Engineer: The target is cytidine deaminase from an unclassified Sphingomonas, with this sequence: MNDVKPQHLIAEARKAARNAYAPYSGFGVGAAVLLTDGTIVTGANFENASYGLSLCAETVALATISAQGRLRDVAEIGVIGGLIGPDGPQGTTPVSPCGRCRQIINEAAQLGDRDLPIHCGAAEGDAITTYKLSELLPAAFGPKDLL

The starting minibinder is: DELLDRIRRERSAEAALRWLREQGFRFRGDSERDFEVYRLLFDQHADGAEALRDVFRRMRFASAEERERYARAFRGIHHQDAALLIRFLREGN

A model of the two together, with the target as the first chain:
Amino acid sequence: MNDVKPQHLIAEARKAARNAYAPYSGFGVGAAVLLTDGTIVTGANFENASYGLSLCAETVALATISAQGRLRDVAEIGVIGGLIGPDGPQGTTPVSPCGRCRQIINEAAQLGDRDLPIHCGAAEGDAITTYKLSELLPAAFGPKDLL
Amino acid sequence: DELLDRIRRERSAEAALRWLREQGFRFRGDSERDFEVYRLLFDQHADGAEALRDVFRRMRFASAEERERYARAFRGIHHQDAALLIRFLREGN
Repeated sequence: MNDVKPQHLIAEARKAARNAYAPYSGFGVGAAVLLTDGTIVTGANFENASYGLSLCAETVALATISAQGRLRDVAEIGVIGGLIGPDGPQGTTPVSPCGRCRQIINEAAQLGDRDLPIHCGAAEGDAITTYKLSELLPAAFGPKDLL
Repeated sequence: DELLDRIRRERSAEAALRWLREQGFRFRGDSERDFEVYRLLFDQHADGAEALRDVFRRMRFASAEERERYARAFRGIHHQDAALLIRFLREGN
């Protein structure tokens, strides 16, 4: 059991968000994914001018984790975001994963047989709202339905 | 709020839209309630952007200003398809 506090995951997500490439939406997001061995893997927006090729921070982090062979080891996720200002993402409103990222997270959750805590923070401030993935995606479709 | 709770429980935005239509729900307005529904459909499910594109394609926007107002309602939302939907609303294709 890792004792990494949600605040630490949020801090790591904020560091990653500084590198968000989100010129089209204007909304910069960072994600930090805690693995079962205590390792943290981060991601940030990777948008594209072509429709449908943009990737959210959560997707970037999970794709990285998958490339490392650790997709079954996802334990917790922290995410923050805000409108991009001159010094990066700003604002105090917590953000949560979108529906596409909820589905991508669900793939990892089912493979690891865990209902993951998702810590939703903001670009600034101390507000954190924690959900279980099952609260955000109650009618999940995933590997258990196909494999 | 039973309407929103049902949208969250459906398997997809398309299934939620089908249910809303079966209840006689018509997506014709731009009230605050209508935007609440649109944003939840967009945000809840993986197919949200595609489903809403179909809804908005069938709307008859009166002006570029109205299209921009709809596009702005989706700015600041953390969503992988936000740029796609915003561009669709502004450009009308």

Analyst: All structures and outcomes here are computed predictions, plausible but untested by measurement.

Engineer: The first step is E10V+A46P+A83L. Binder Glu10 grazes target Ala139, while binder Ala46 and Ala83 rest on target Arg100 and Tyr24, respectively. True or false: predicted binding is weaker than at the start.

Analyst: True, it is predicted to be weaker, so the start remains the working design. No reliable pose emerges, and the blame cannot be assigned to one mutation.

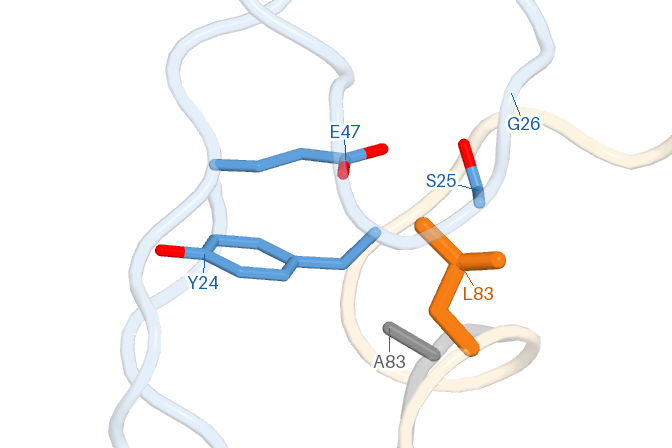
A83L is overlaid on the earlier pose, with the old side chain gray, the new one orange, and target Tyr24, Ser25 and Glu47 blue. Only one of the repeated predictions is pictured each time, with dashes for its possible hydrogen bonds; the text counts only contacts that most of the models share.

Engineer: Binder Gln44 hydrogen-bonds to target Arg102 and the Leu136 backbone. In which direction does Q44N push binding?

Analyst: Predicted binding stays about level, and Gln44 stays. The shorter asparagine only brushes target Leu137, but the pose shifts and binder Gln80 gains a hydrogen bond to target Glu47. Gains elsewhere may offset the lost bonds.

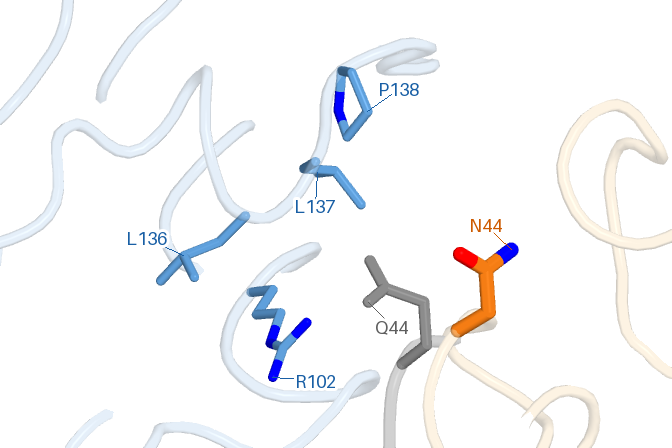
Q44N is shown with target Arg102, Leu136 and Leu137.

Engineer: Q44N+H78F also changes binder His78, which touches target Phe27, Val29, Cys56 and Pro97 and hydrogen-bonds to Glu58. Is binding tighter or looser?

Analyst: Looser, the model predicts, so the pair is dropped. There is no dependable pose to inspect, but since Q44N alone changes little, suspicion falls on phenylalanine, which lacks histidine's polar ring nitrogens.

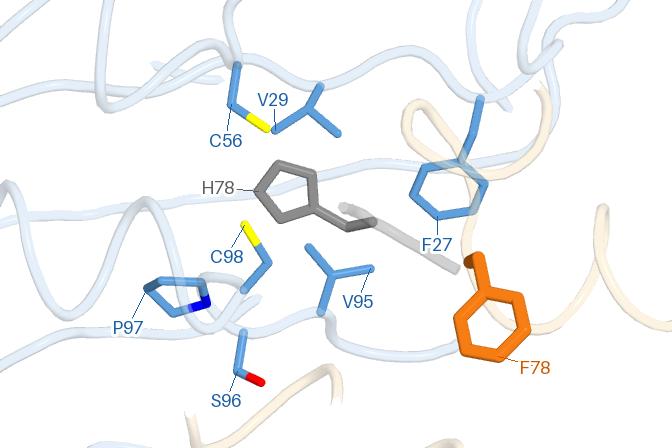
H78F is overlaid on the earlier pose beside target Phe27, Val29, Cys56 and Pro97.

Engineer: Binder His79 lies against target Cys98 and Arg100. True or false: H79N binds less tightly than the working design.

Analyst: False; it is predicted to bind more tightly and is carried forward. Asn79 still touches target Cys98 and hydrogen-bonds to the Ser96 backbone. The pose shifts, costing binder Gln44 its hydrogen bonds but pairing the backbone of binder His78 with that of target Ser96. A closer fit along this target loop may explain the gain.

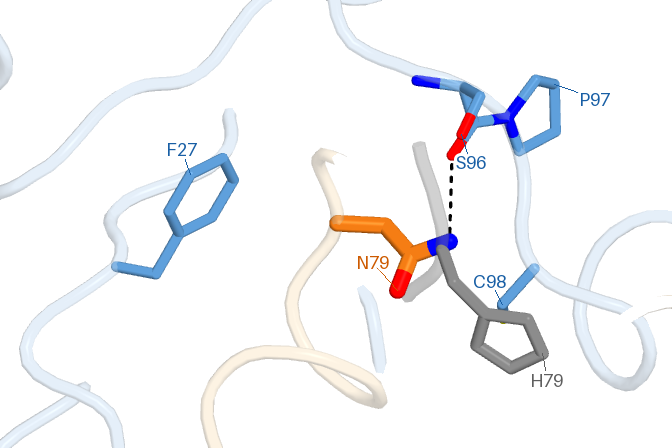
H79N is shown near target Ser96 and Cys98, with the old binder overlaid on the new pose.

Engineer: Next is I77F+L84Y+I86V. Binder Ile77 grazes target Ser96, binder Leu84 sits against target Tyr24, Ser25 and Tyr51, and binder Ile86 has no lasting contact. Which way does binding move?

Analyst: Upward in the prediction, and all three join the working design. Tyr84 keeps the same partners, Phe77 and Val86 remain largely uninvolved, and binder Asp81 gains a hydrogen bond to target Tyr51. An aromatic ring plausibly suits the target's tyrosines, though its contribution is not isolated.

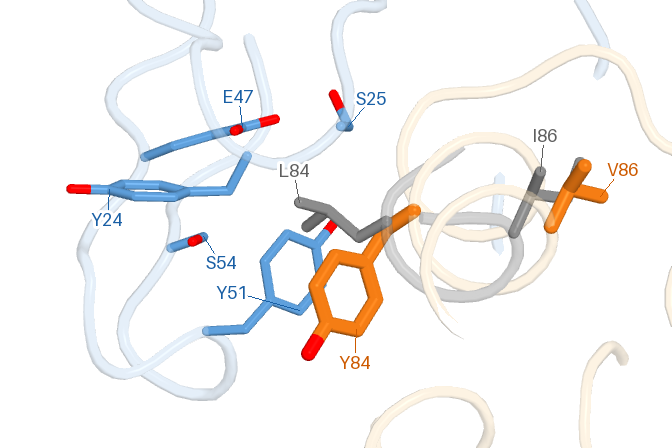
L84Y and I86V are shown with target Tyr24, Ser25 and Tyr51.

Engineer: In D43N+R87T, the outgoing Asp43 holds target Arg102 through a salt bridge and its own backbone. The outgoing Arg87 hydrogen-bonds to the target backbone at Pro23 and Tyr24 and touches Ser25. Tighter or looser?

Analyst: Predicted binding is looser, so neither is kept. Asn43 still rests on target Arg102, while Thr87 loses steady contact. Either site's lost polar bonds could be responsible.

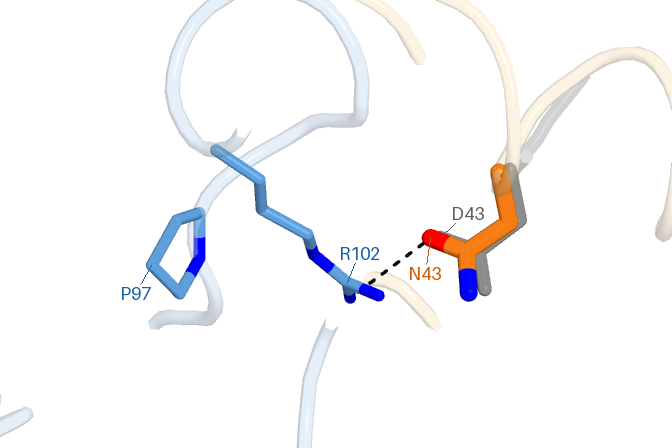
D43N is shown beside target Pro97 and Arg102.

Engineer: R87T alone removes that same arginine from the target's Pro23 to Ser25 loop. True or false: binding weakens.

Analyst: True, by prediction, and Arg87 stays. Threonine again makes no lasting contact, probably because it is too short. This mutation could account for the previous loss without D43N.

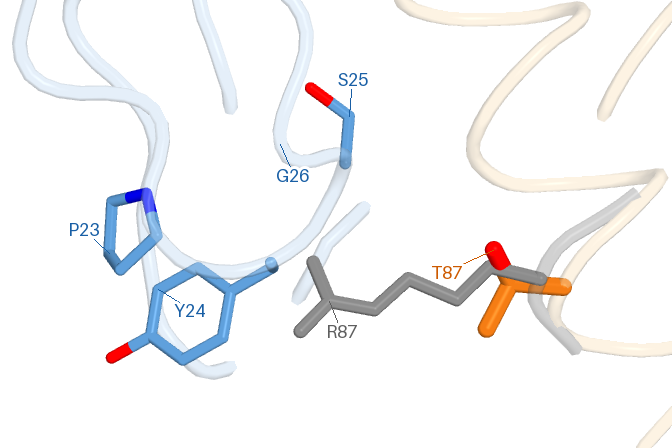
R87T is shown with target Pro23, Tyr24 and Ser25.

Engineer: A46D+Y84R+R87T also replaces binder Ala46, now against target Arg100 and Gln103, and binder Tyr84, against target Tyr24, Ser25 and Tyr51. Where does binding go?

Analyst: Sharply downward in the model, and the set is discarded. No trustworthy pose results. Disturbing both binder residues that hold the target's Tyr24 region may compound the damage, but Asp46 could contribute too.

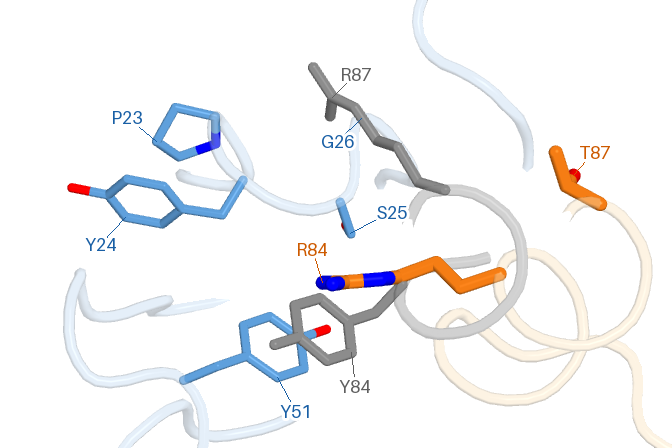
Y84R and R87T are shown with target Pro23, Tyr24, Ser25 and Tyr51.

Engineer: Now Q44W+Q80N. Binder Gln44 only skims target Arg102, and binder Gln80 hydrogen-bonds to target Asn45 and Glu47. Does this bind more tightly or more loosely?

Analyst: Neither; predicted binding is similar, and the working design stands. Trp44 lies on target Pro138, while Asn80 touches target Phe27 and bonds through its backbone to Tyr51. These contacts may compensate for those surrendered.

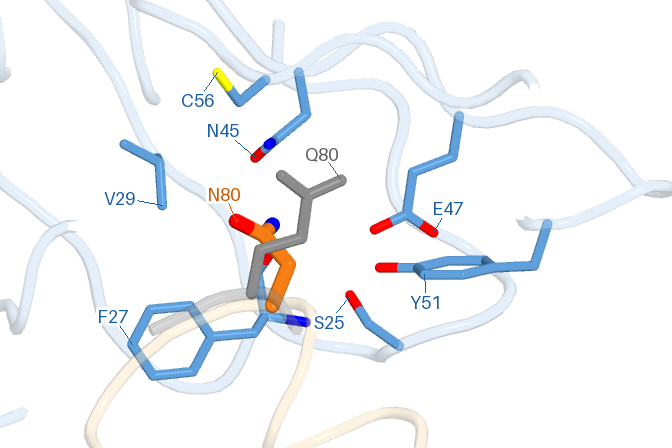
Q80N is shown among target Phe27, Asn45, Glu47 and Tyr51.

Engineer: N79V+Q80W+D81Y changes three binder neighbours. Asn79 bonds to target Ser96, and Gln80 to target Asn45 and Glu47. Asp81 bonds to target Tyr51, touches Cys98 and forms a salt bridge with Arg100. True or false: the variant binds less tightly.

Analyst: True, far less tightly in the prediction, so it is rejected. The model cannot place it with confidence. Large rings may crowd this polar patch while removing hydrogen bonds and a charge pair, though the individual effects are unresolved.

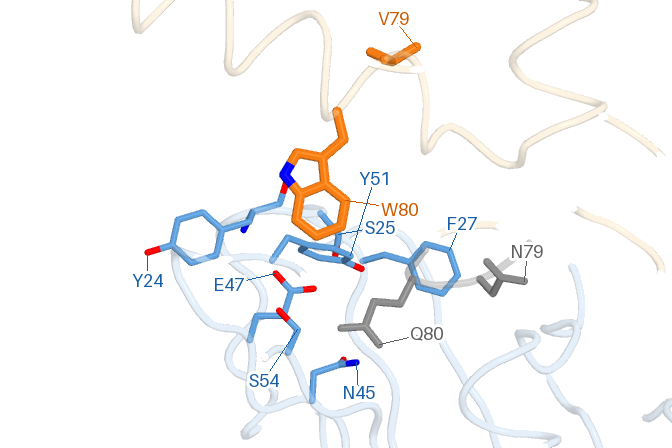
Q80W and N79V are overlaid on the earlier pose near target Phe27, Asn45, Glu47 and Tyr51.

Engineer: Binder Glu50 brushes target Tyr51 and Gly52, and binder Arg87 holds the target's Pro23 and Tyr24 backbone. In which direction does E50V+R87D push binding?

Analyst: Steeply down, as computed, and neither is retained. Val50 keeps the marginal contacts, but Asp87 only grazes target Ser25, and some hydrogen bonds to target Ser96 and Arg102 vanish. Aspartate cannot donate hydrogen bonds to backbone carbonyls as arginine can, which probably matters, although E50V may share the blame.

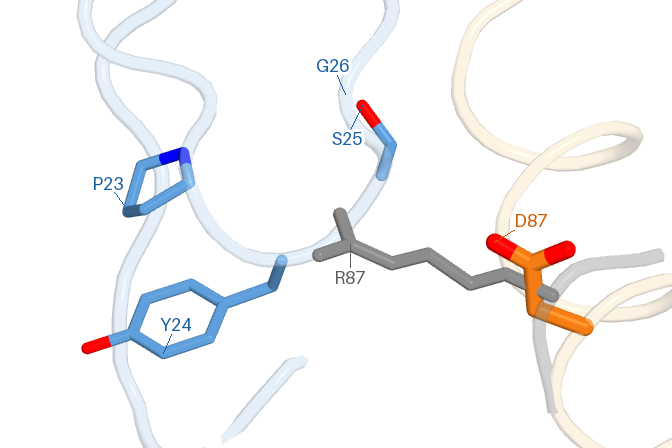
R87D is shown with target Pro23, Tyr24 and Ser25.

Engineer: Binder Arg53 scarcely reaches target Tyr51. Is R53V tighter or looser than the working design?

Analyst: It is expected to bind about as well and is not adopted. Val53 has no steady target contact, while binder Glu50 gains a bond to the target's Gly52 backbone. The arginine apparently contributes little.

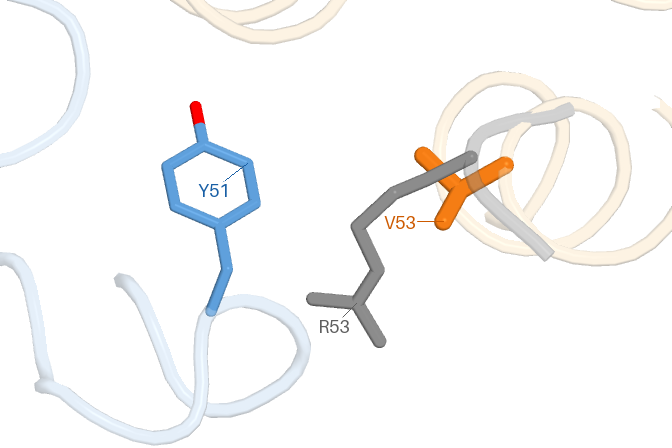
R53V is shown near target Tyr51.

Engineer: D43M+E50R replaces binder Asp43, paired with target Arg102, and binder Glu50, at the edge of target Tyr51 and Gly52. True or false: binding weakens.

Analyst: True, predicted binding falls, and both are dropped. Met43 leans on target Arg102 without the former polar bonds, and Arg50 finds no steady partner. Making the binder more positive near target Arg100 and Arg102 may be unfavorable.

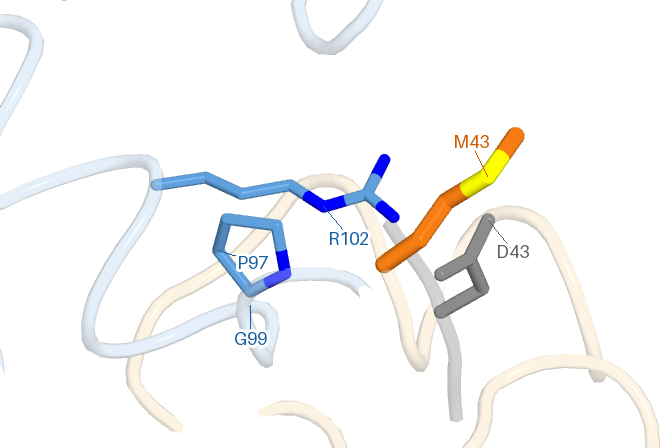
D43M is shown with target Pro97, Gly99 and Arg102.

Engineer: Binder Ala46 touches target Arg100 and Gln103, and binder Asn79 engages target Ser96 and Cys98. Which way does A46P+N79H move binding?

Analyst: Hardly anywhere, in the prediction, so the working design is unchanged. Pro46 keeps alanine's partners, and His79 keeps target Cys98 but loses the Ser96 bond. Binder Phe42 gains a backbone bond to target Gly99. Since asparagine beats histidine earlier, proline or the intervening mutations may compensate.

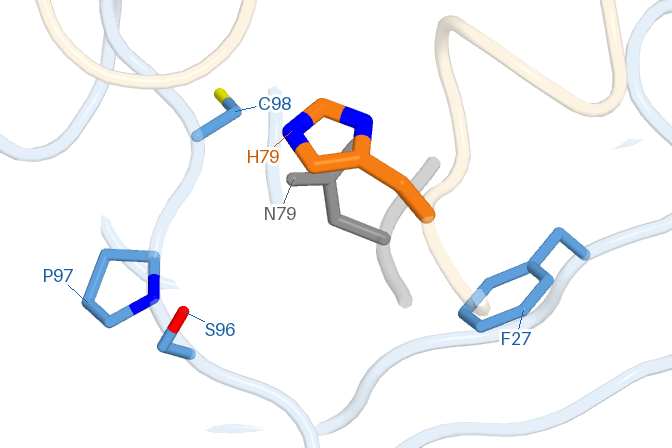
N79H is shown beside target Ser96, Pro97 and Cys98.

Engineer: Consider F42L+D43N. Binder Phe42 has no stable target contact in the working design, and binder Asp43 has its salt bridge and backbone bond to target Arg102. Tighter or looser?

Analyst: Tighter, the model predicts, and both are carried forward. Leu42 pairs backbone to backbone with target Gly99, and Asn43 keeps the backbone bond to target Arg102, so that salt bridge appears dispensable. Binder Glu50 gains one with target Arg100, although binder Gln80 loses its hydrogen bonds. The mutated helix may seat better, but neither mutation can take sole credit.

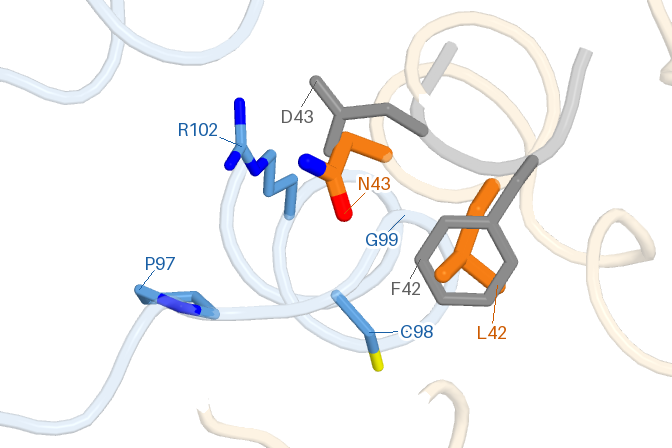
F42L and D43N are shown with target Gly99 and Arg102.

Engineer: In R8K+N79M, the original Arg8 grazes target Pro138 and Ala139, and the outgoing Asn79 bonds to the target's Ser96 backbone and touches Cys98. True or false: binding is less tight.

Analyst: False; predicted binding is tighter, and both are kept. Lys8 remains peripheral, while Met79 lies along target Ser96 and Cys98. Binder Gln80 regains its bonds to target Asn45 and Glu47, and binder Arg75 meets target Leu83. Flexible methionine may fit well enough to replace a hydrogen bond, though R8K could also help.

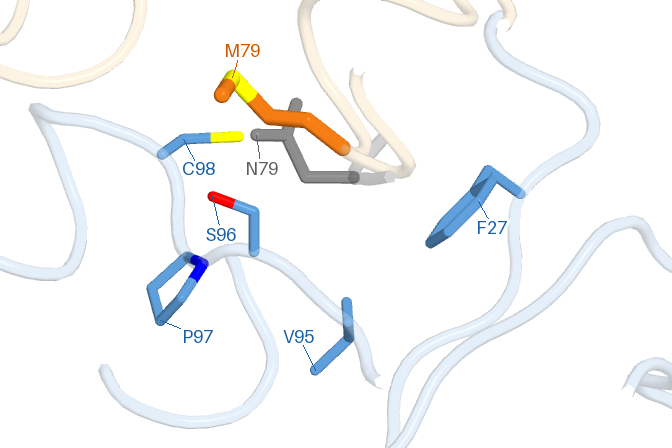
N79M is shown with target Phe27, Ser96 and Cys98.

Engineer: Which design is best overall?

Analyst: The one carrying R8K+F42L+D43N+I77F+H79M+L84Y+I86V relative to the start. It is predicted to bind far more tightly, with a confidently modelled interface. Its sequence is: DELLDRIKRERSAEAALRWLREQGFRFRGDSERDFEVYRLLLNQHADGAEALRDVFRRMRFASAEERERYARAFRGFHMQDAAYLVRFLREGN

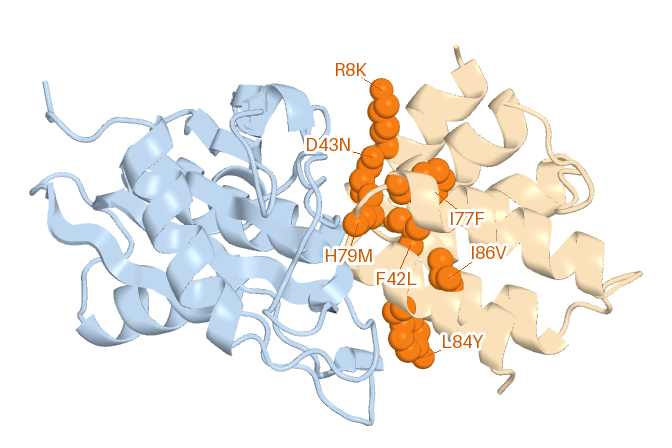
The final complex shows the target in pale blue and the binder in pale orange, with side chains changed from the start as orange spheres.

Engineer: What does this target want from a binder?

Analyst: The predictions favor a long hydrogen-bond donor, arginine, at binder position 87 to reach the target backbone around Pro23. Beside it they favor tyrosine at 84 against target Tyr24 and Tyr51, although that evidence comes from combined mutations. Binder Gln80 and Asp81 supply polar partners for target Asn45, Glu47, Tyr51 and Arg100.

Along the target's Ser96 to Cys98 loop, they favor histidine at binder position 78 and methionine or asparagine at 79. Binder Leu42 and Asn43 hold target Gly99 and Arg102 largely through their backbones, so placement seems to matter more there than a salt bridge, while acidic binder Glu50 complements target Arg100.

The predictions argue against short or acidic residues at binder position 87 and, less directly, phenylalanine at 78. They also disfavor the combinations that put bulky aromatics at 80 and 81, or arginine at 50 or 84.